# Mutating a minibinder against a Chloroflexota helix-turn-helix regulator

The target, a helix-turn-helix transcriptional regulator from Chloroflexota (possibly one domain of it): MMTDYDDLTLYFKALAHPARLQILDMLRRGEVCVCHIETALRKRQPYVSQQLMLLREAGLVESRKEGLQVYYRLADTRIADILEATCGSLSHSEHKPLKDCPCPVCTAESVSA

The starting design, a 73-residue minibinder: SKKKVKKAKKKLRKFAKKASKKKSKSKRRIIARTARRSKRAFDSFAKFIDDDQEELLKSFLEFNMTVILFMAN

Folding the sequences together gives this model.
């Protein structure tokens, strides 16, 4: 596959932001709804939407709609390897349930151990 | 081309030292480990750089510095 170095430059520029790194690190564990991302980042929807738009334009994430929820997942096969090489291996393979998050992941985790 | 990669690695090392100031011992250890990973990534990355790929190198450096800050909280 031909590598476009200008595209790769934009790729790393998209990665070079703390909030976007946090989103990508979160998505290593699987897709989540946008409300989970907003809750985890403690940021308002316009801010999170802007970060997700930048990641999508860079080819790093993609979204799907299901009912009232918008879900995001990693779109690039290389990003998990890059994050493992730079941030380290995942210590936990599942998303943590967040308080006050209405997403199915957080509401489905109501079953206690 | 390797001169530019070496200069970027020096910038990364200086950045990691600055990020470690006023940090706990455990945080300084995490930052040092992250910086070592990034330096290895630069060695691997160097095989993709030629003389006119300076913007790619800069963006890769900025990414690695951002990772250090992310790991430092």
């Amino acid at each position: 596959m031909m590598t476009d170095y200008d595209d790769l430059t934009l790729y790393f520029k998209a990665l070079a932001h703390p909030a976007r790194l946090q989103i990508l690190d979160m998505l290593r564990r699987g897709e989540v709804c946008v409300c989970h991302i907003e809750t985890a980042l403690r940021k308002r929807q316009p801010y999170v939407s802007q970060q997700l738009m930048l990641l999508r334009e860079a080819g790093l994430v993609e979204s799907r709609k299901e009912g009232l929820q918008v879900y995001y997942r990693l779109a690039d096969t290389r990003i998990a390897d890059i994050l493992e090489a730079t941030c380290g291996s995942l210590s936990h393979s599942e998303h943590k349930p967040l308080k006050d998050c209405p997403c199915p992941v957080c509401t489905a985790e109501s079953v206690s151990a | 081309s390797k001169k530019k990669v070496k200069k970027a690695k020096k910038k990364l090392r200086k950045f990691a030292k600055k990020a470690s100031k006023k940090k706990s011992k455990s945080k300084r250890r995490i930052i040092a480990r992250t910086a070592r990973r990034s330096k290895r990534a630069f060695d691997s990355f160097a095989k993709f750089i030629d003389d006119d790929q300076e913007e790619l190198l800069k963006s890769f450096l900025e990414f690695n510095m951002t990772v250090i800050l992310f790991m430092a909280n």

The site was largely helical and hydrophobic. The binder's third helix ran from the target's Tyr5, Thr9 and Phe12, past a loop holding Ala16 and His17, to Leu21, Thr86 and Cys87, with the second helix alongside.

All structures and binding effects here came from computation, with nothing measured at the bench. Each design was built from and compared with the best one so far, called the template.

## Val67 to Gln

Changing Val67 to Gln underperformed the starting design in silico. The valine, in the third helix, had rested against the target's Thr86, and the mutant could not be placed reliably. A longer, polar side chain may have been a poor match for that small contact.

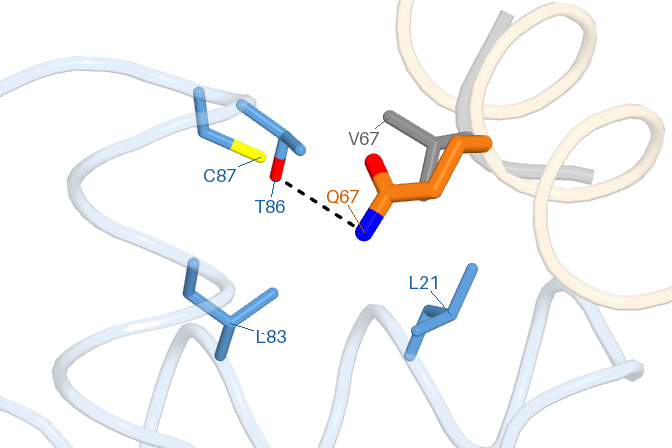
Val67 to Gln near the target's Leu21, Thr86 and Cys87, with the old side chain gray, the new one orange and target residues blue. Throughout, dashed lines are the polar contacts of just the one model drawn; only those that persist from model to model count as bonds in the text.

## Glu55 to Ile

Glu55 to Ile was predicted to diminish binding. This third-helix glutamate had only grazed the target's Thr9 and Lys13, yet the binder's position became uncertain without it. Its charge may have complemented the lysine, which isoleucine cannot do.

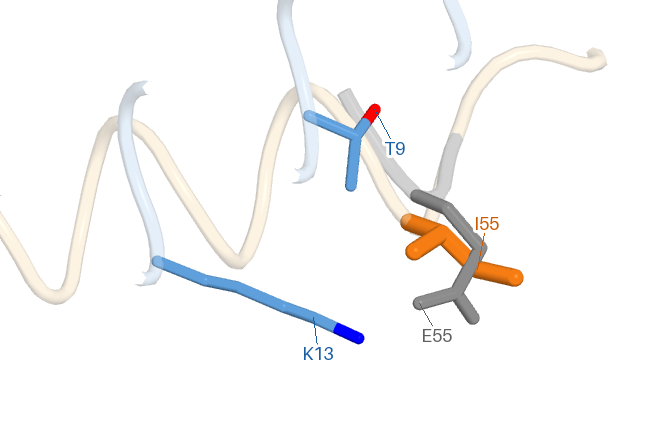
Glu55 to Ile beside the target's Thr9 and Lys13.

## Arg37 to Phe and Met71 to Asp

Together, Arg37 to Phe and Met71 to Asp were predicted to destabilize the complex. Arg37, in the second helix, had skimmed the target from Ala85 to Gly88, while Met71, in the third, lay against its Cys87. No dependable arrangement emerged, and either the lost positive charge or the new acid could have been responsible.

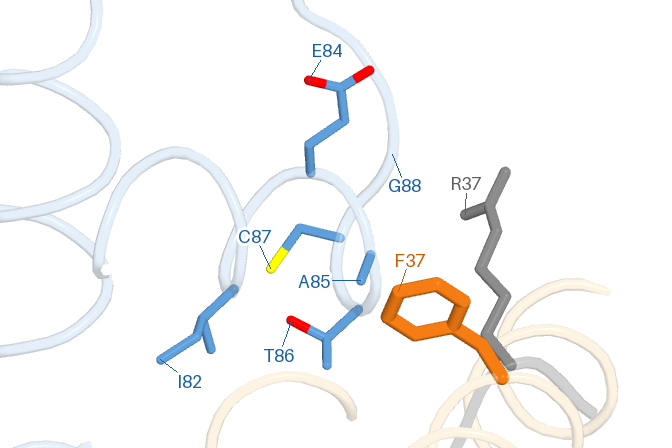
Arg37 to Phe, laid onto the template's pose, near target residues Ile82 and Glu84 through Gly88.

## Thr66 to Ile

With Thr66 changed to Ile, the design underperformed in silico. The threonine had faced the target's Ala16, His17, Pro18 and Leu21 from the third helix. The mutant's placement was doubtful, perhaps because the extra bulk crowded the target's loop.

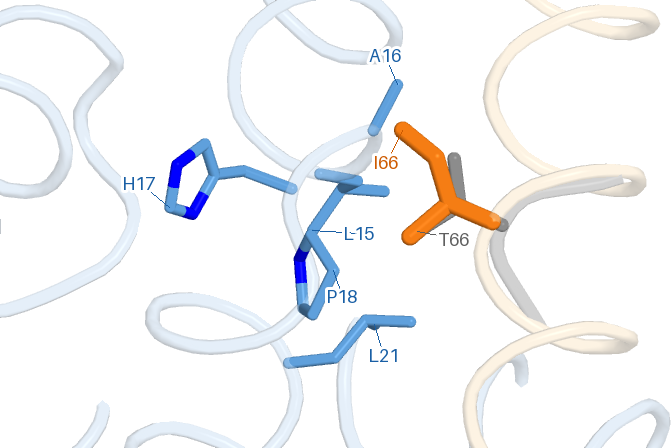
Thr66 to Ile, overlaid on the template's pose, with the target's Ala16, His17, Pro18 and Leu21.

## Phe48 to Tyr

Phe48 to Tyr was predicted to boost binding and became the template. This second-helix position made a backbone hydrogen bond to the target's Tyr5 both before and after, so the contacts did not explain the gain from adding a hydroxyl.

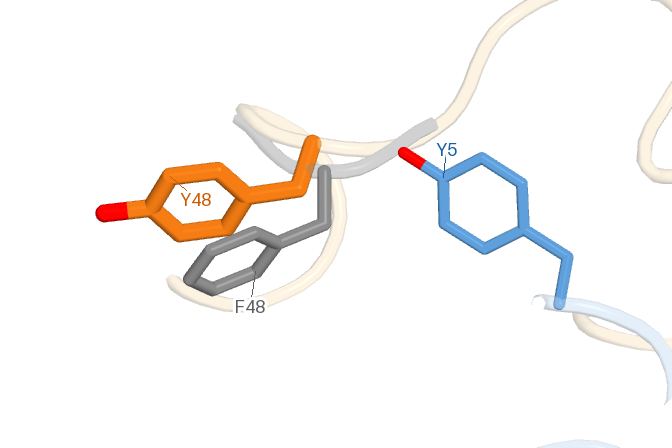
Phe48 to Tyr next to the target's Tyr5.

## Glu62 to Lys

Replacing Glu62 with Lys was predicted to diminish binding sharply. The glutamate, in the third helix, had merely brushed the target's Ala16, but the mutant found no convincing position. So faint a contact could not account for the loss, though the reversed charge might have.

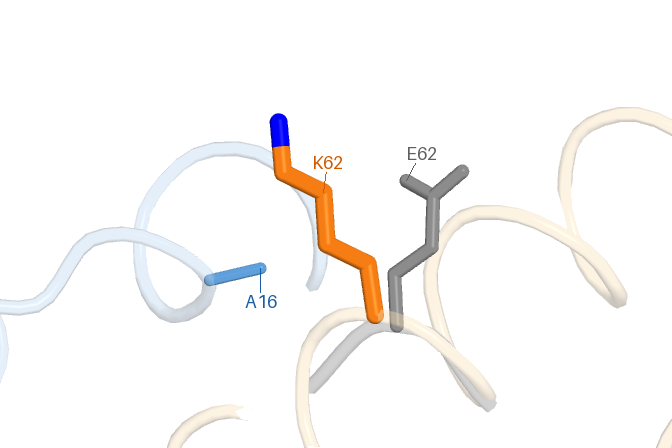
Glu62 to Lys near the target's Ala16.

## Phe45 to Ala

Phe45 to Ala underperformed the template in silico. From the second helix, the ring had leaned on the target's Phe12. Trimming it to a methyl group probably left a gap in the hydrophobic packing, and the modelled complex became unreliable.

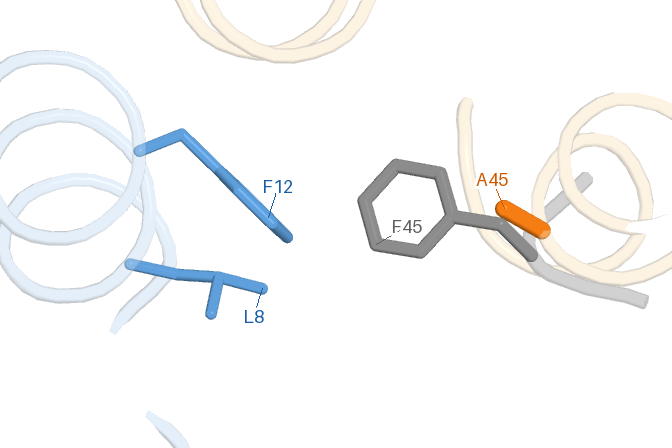
Phe45 to Ala with the target's Leu8 and Phe12.

## Ser38 to Leu and Asp50 to Asn

Ser38 to Leu, combined with Asp50 to Asn, was predicted to stabilize the complex, and both mutations entered the template. Ser38, in the second helix, had made no lasting contact, whereas leucine reached the target's Thr86. The binder's Val67 also picked up the target's Cys87. Position 50, in a loop, had no steady contact either way. Added hydrophobic packing was a plausible explanation, but neither mutation was tested alone.

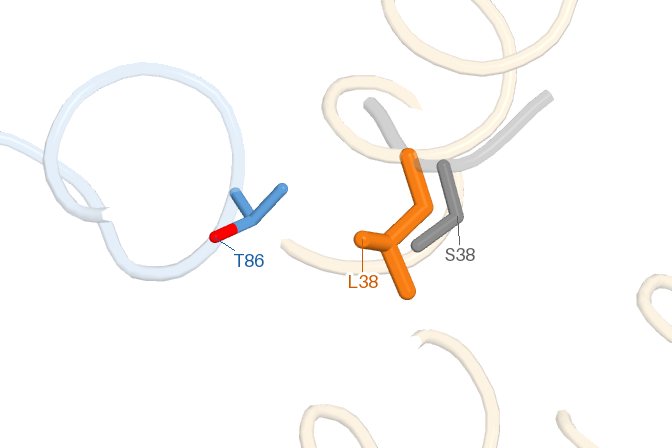
Ser38 to Leu beside the target's Thr86.

## Ser59 to Ala

Ser59 to Ala was predicted to destabilize the complex. Like serine, the alanine sat against the target's Thr9 and Phe12 from the third helix. However, the backbone hydrogen bonds from the binder's Tyr48 and Leu56 to the target's Tyr5 and Thr9, respectively, disappeared. The serine hydroxyl may have helped keep this end of the interface aligned.

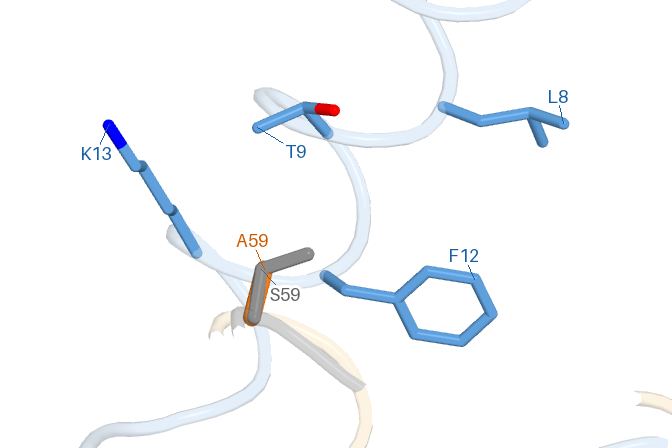
Ser59 to Ala among the target's Leu8, Thr9, Phe12 and Lys13.

## Tyr48 to Phe and Thr66 to Asn

A design carrying Tyr48 to Phe and Thr66 to Asn underperformed in silico. Position 48 kept its backbone hydrogen bond to the target's Tyr5. Asn66 still met the target's Ala16 and His17 and added a hydrogen bond to the Ala16 backbone, but lost Pro18. The binder's Val67 also let go of the target's Cys87. Because the design undid an earlier gain at position 48, the asparagine could not be blamed alone.

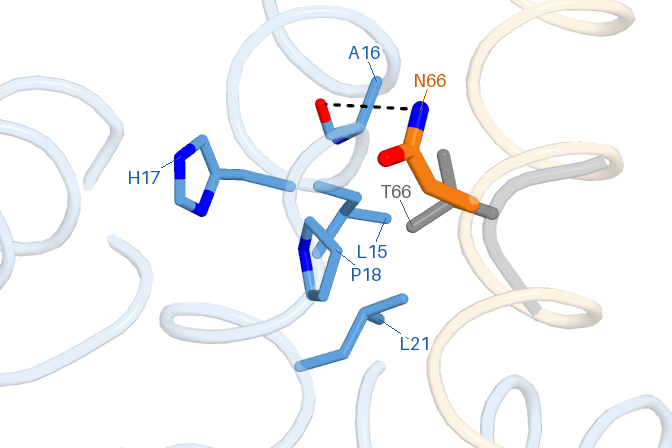
Thr66 to Asn facing the target's Leu15, Ala16, His17, Pro18 and Leu21.

## Met71 to Leu

For Met71 to Leu, the prediction was greatly diminished binding. Methionine had touched the target's Cys87, and leucine left the binder without a trustworthy placement. Both are hydrophobic, so methionine's reach and unbranched flexibility may have been what counted.

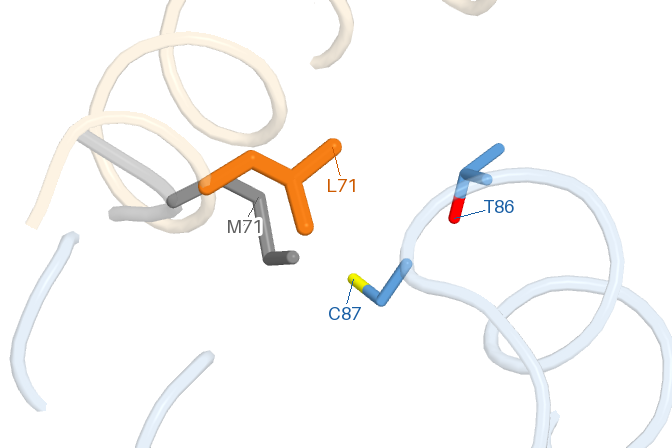
Met71 to Leu near the target's Thr86 and Cys87.

## Phe70 to Asp

Phe70 to Asp was predicted to destabilize the complex severely. This third-helix ring had covered the target's Leu21, Gln22, Asp25 and Cys87. Aspartate removed that broad nonpolar surface and probably brought a negative charge close to the target's Asp25. The mutant's orientation was left unresolved.

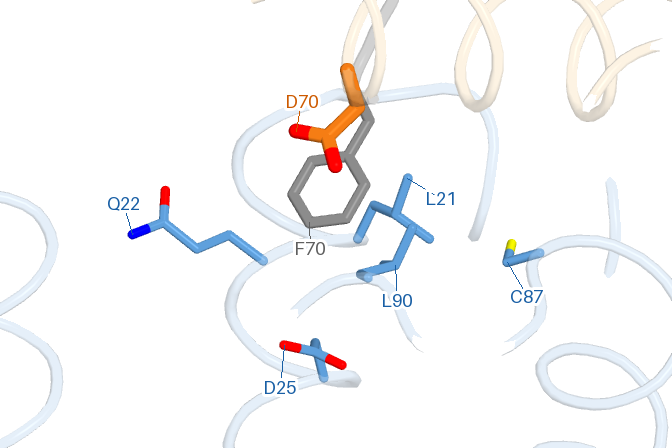
Phe70 to Asp with the target's Leu21, Gln22, Asp25, Cys87 and Leu90.

## Thr66 to Ala

Thr66 to Ala outperformed the template by a wide margin in silico and replaced it. Alanine kept the contacts with the target's Ala16 and His17 but gave up Pro18. The binder's Leu69 now met that proline, and its Phe63 gained contact with the target's Leu21. A smaller side chain seemingly let the helix settle closer, consistent with the poorer showing of the isoleucine and asparagine designs.

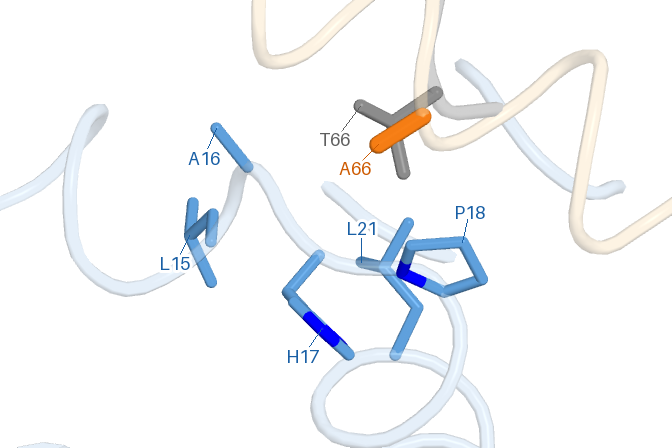
Thr66 to Ala facing the target's Leu15, Ala16, His17, Pro18 and Leu21.

## Phe63 to Leu

Changing Phe63 to Leu was predicted to diminish binding greatly. In the middle of the third helix, the ring had nestled among the target's Phe12, Leu15, Leu21, Ile82 and Thr86. Leucine, smaller and not flat, probably could not fill this hydrophobic pocket, and no firm binding mode emerged.

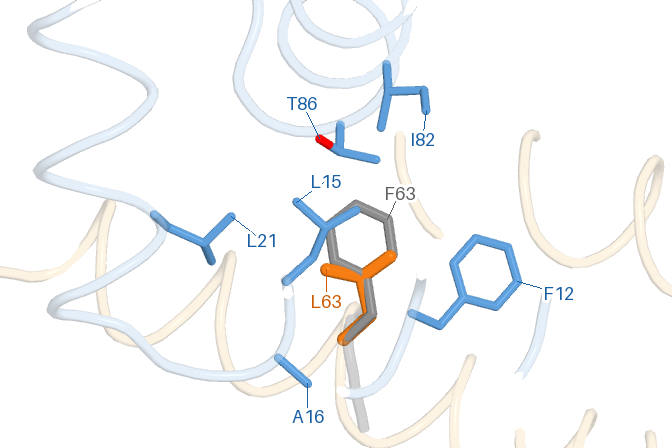
Phe63 to Leu among the target's Phe12, Leu15, Leu21, Ile82 and Thr86.

## Ser59 to Tyr and Phe63 to Leu

Pairing Ser59 to Tyr with Phe63 to Leu badly underperformed in silico. The design put a large ring where serine had met the target's Thr9 and Phe12, shrank the pocket residue, and could not be positioned with confidence. Leu63 alone had already caused a large drop, so the tyrosine showed only that it offered no rescue.

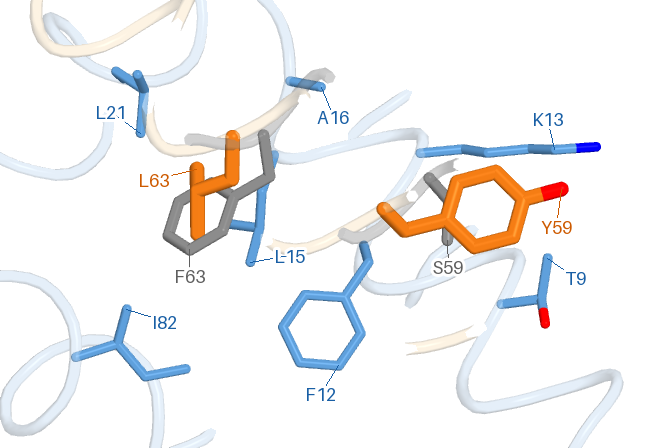
Ser59 to Tyr and Phe63 to Leu near the target's Thr9, Phe12, Leu15, Leu21 and Ile82.

## Glu62 to Phe

Glu62 to Phe was predicted to destabilize the complex strongly. Again, the glutamate's light touch on the target's Ala16 explained little of why the placement became unclear. With both lysine and phenylalanine faring poorly, the negative charge itself may have mattered.

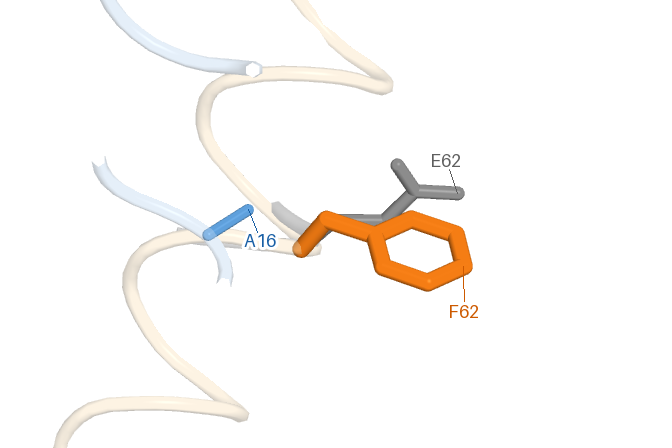
Glu62 to Phe, superimposed on the template's pose, near the target's Ala16.

## Leu38 to Tyr and Phe63 to Trp

Leu38 to Tyr with Phe63 to Trp fell far short of the template in silico. Both original residues had contacted the target's Thr86, with Phe63 also filling the neighboring pocket. The larger rings gave no credible fit and may have overcrowded the area, though their effects could not be separated.

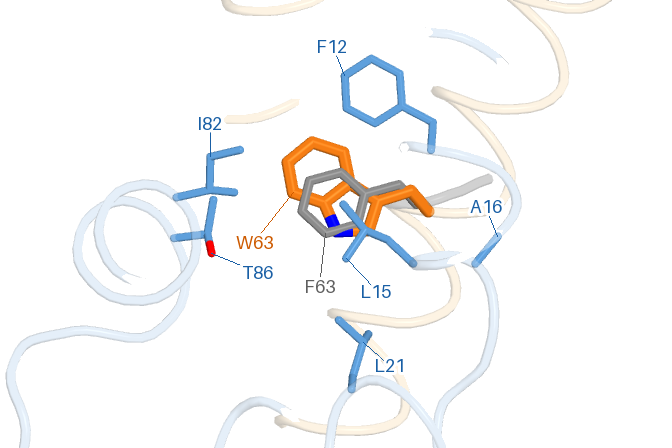
Phe63 to Trp among the target's Phe12, Leu15, Leu21, Ile82 and Thr86.

## What this target wants from a binder

The best design carried Ser38 to Leu, Phe48 to Tyr, Asp50 to Asn and Thr66 to Ala. It far outperformed the start in silico, with a confidently modelled interface.

Its sequence: SKKKVKKAKKKLRKFAKKASKKKSKSKRRIIARTARRLKRAFDSFAKYINDDQEELLKSFLEFNMAVILFMAN

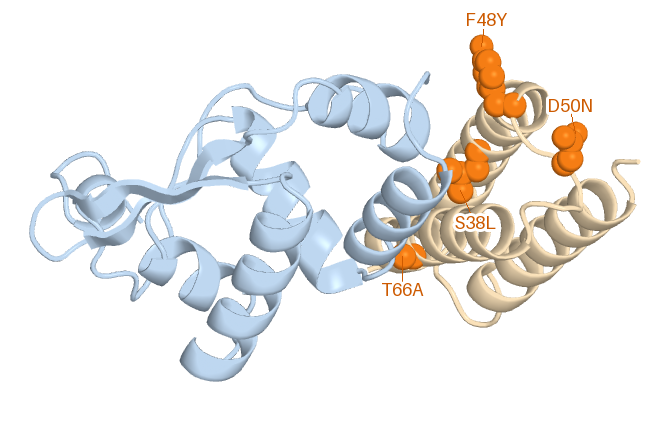
The final complex, with the target pale blue, the binder pale orange and side chains that differ from the start shown as orange spheres.

The predictions favored a hydrophobic helix face anchored by phenylalanines: binder Phe63 in the pocket between the target's Phe12 and Ile82, and Phe70 across its Leu21 and Cys87. The binder's Phe45, Leu56 and Phe60 surrounded the target's Phe12, while Leu38, Val67 and a flexible Met71 covered its Thr86 and Cys87 region.

Small side chains were preferred at two binder positions: alanine at 66, facing the target's loop, and serine at 59, facing its Thr9 and Phe12. The predictions also favored keeping the glutamates at 55 and 62, despite their faint contacts, and tyrosine at 48, although its hydrogen bond was not among the final contacts.

They argued against shrinking the rings at 45 and 63, adding bulk at 66, putting polar or acidic groups at 67 and 70, and assuming that leucine could stand in for another hydrophobic residue.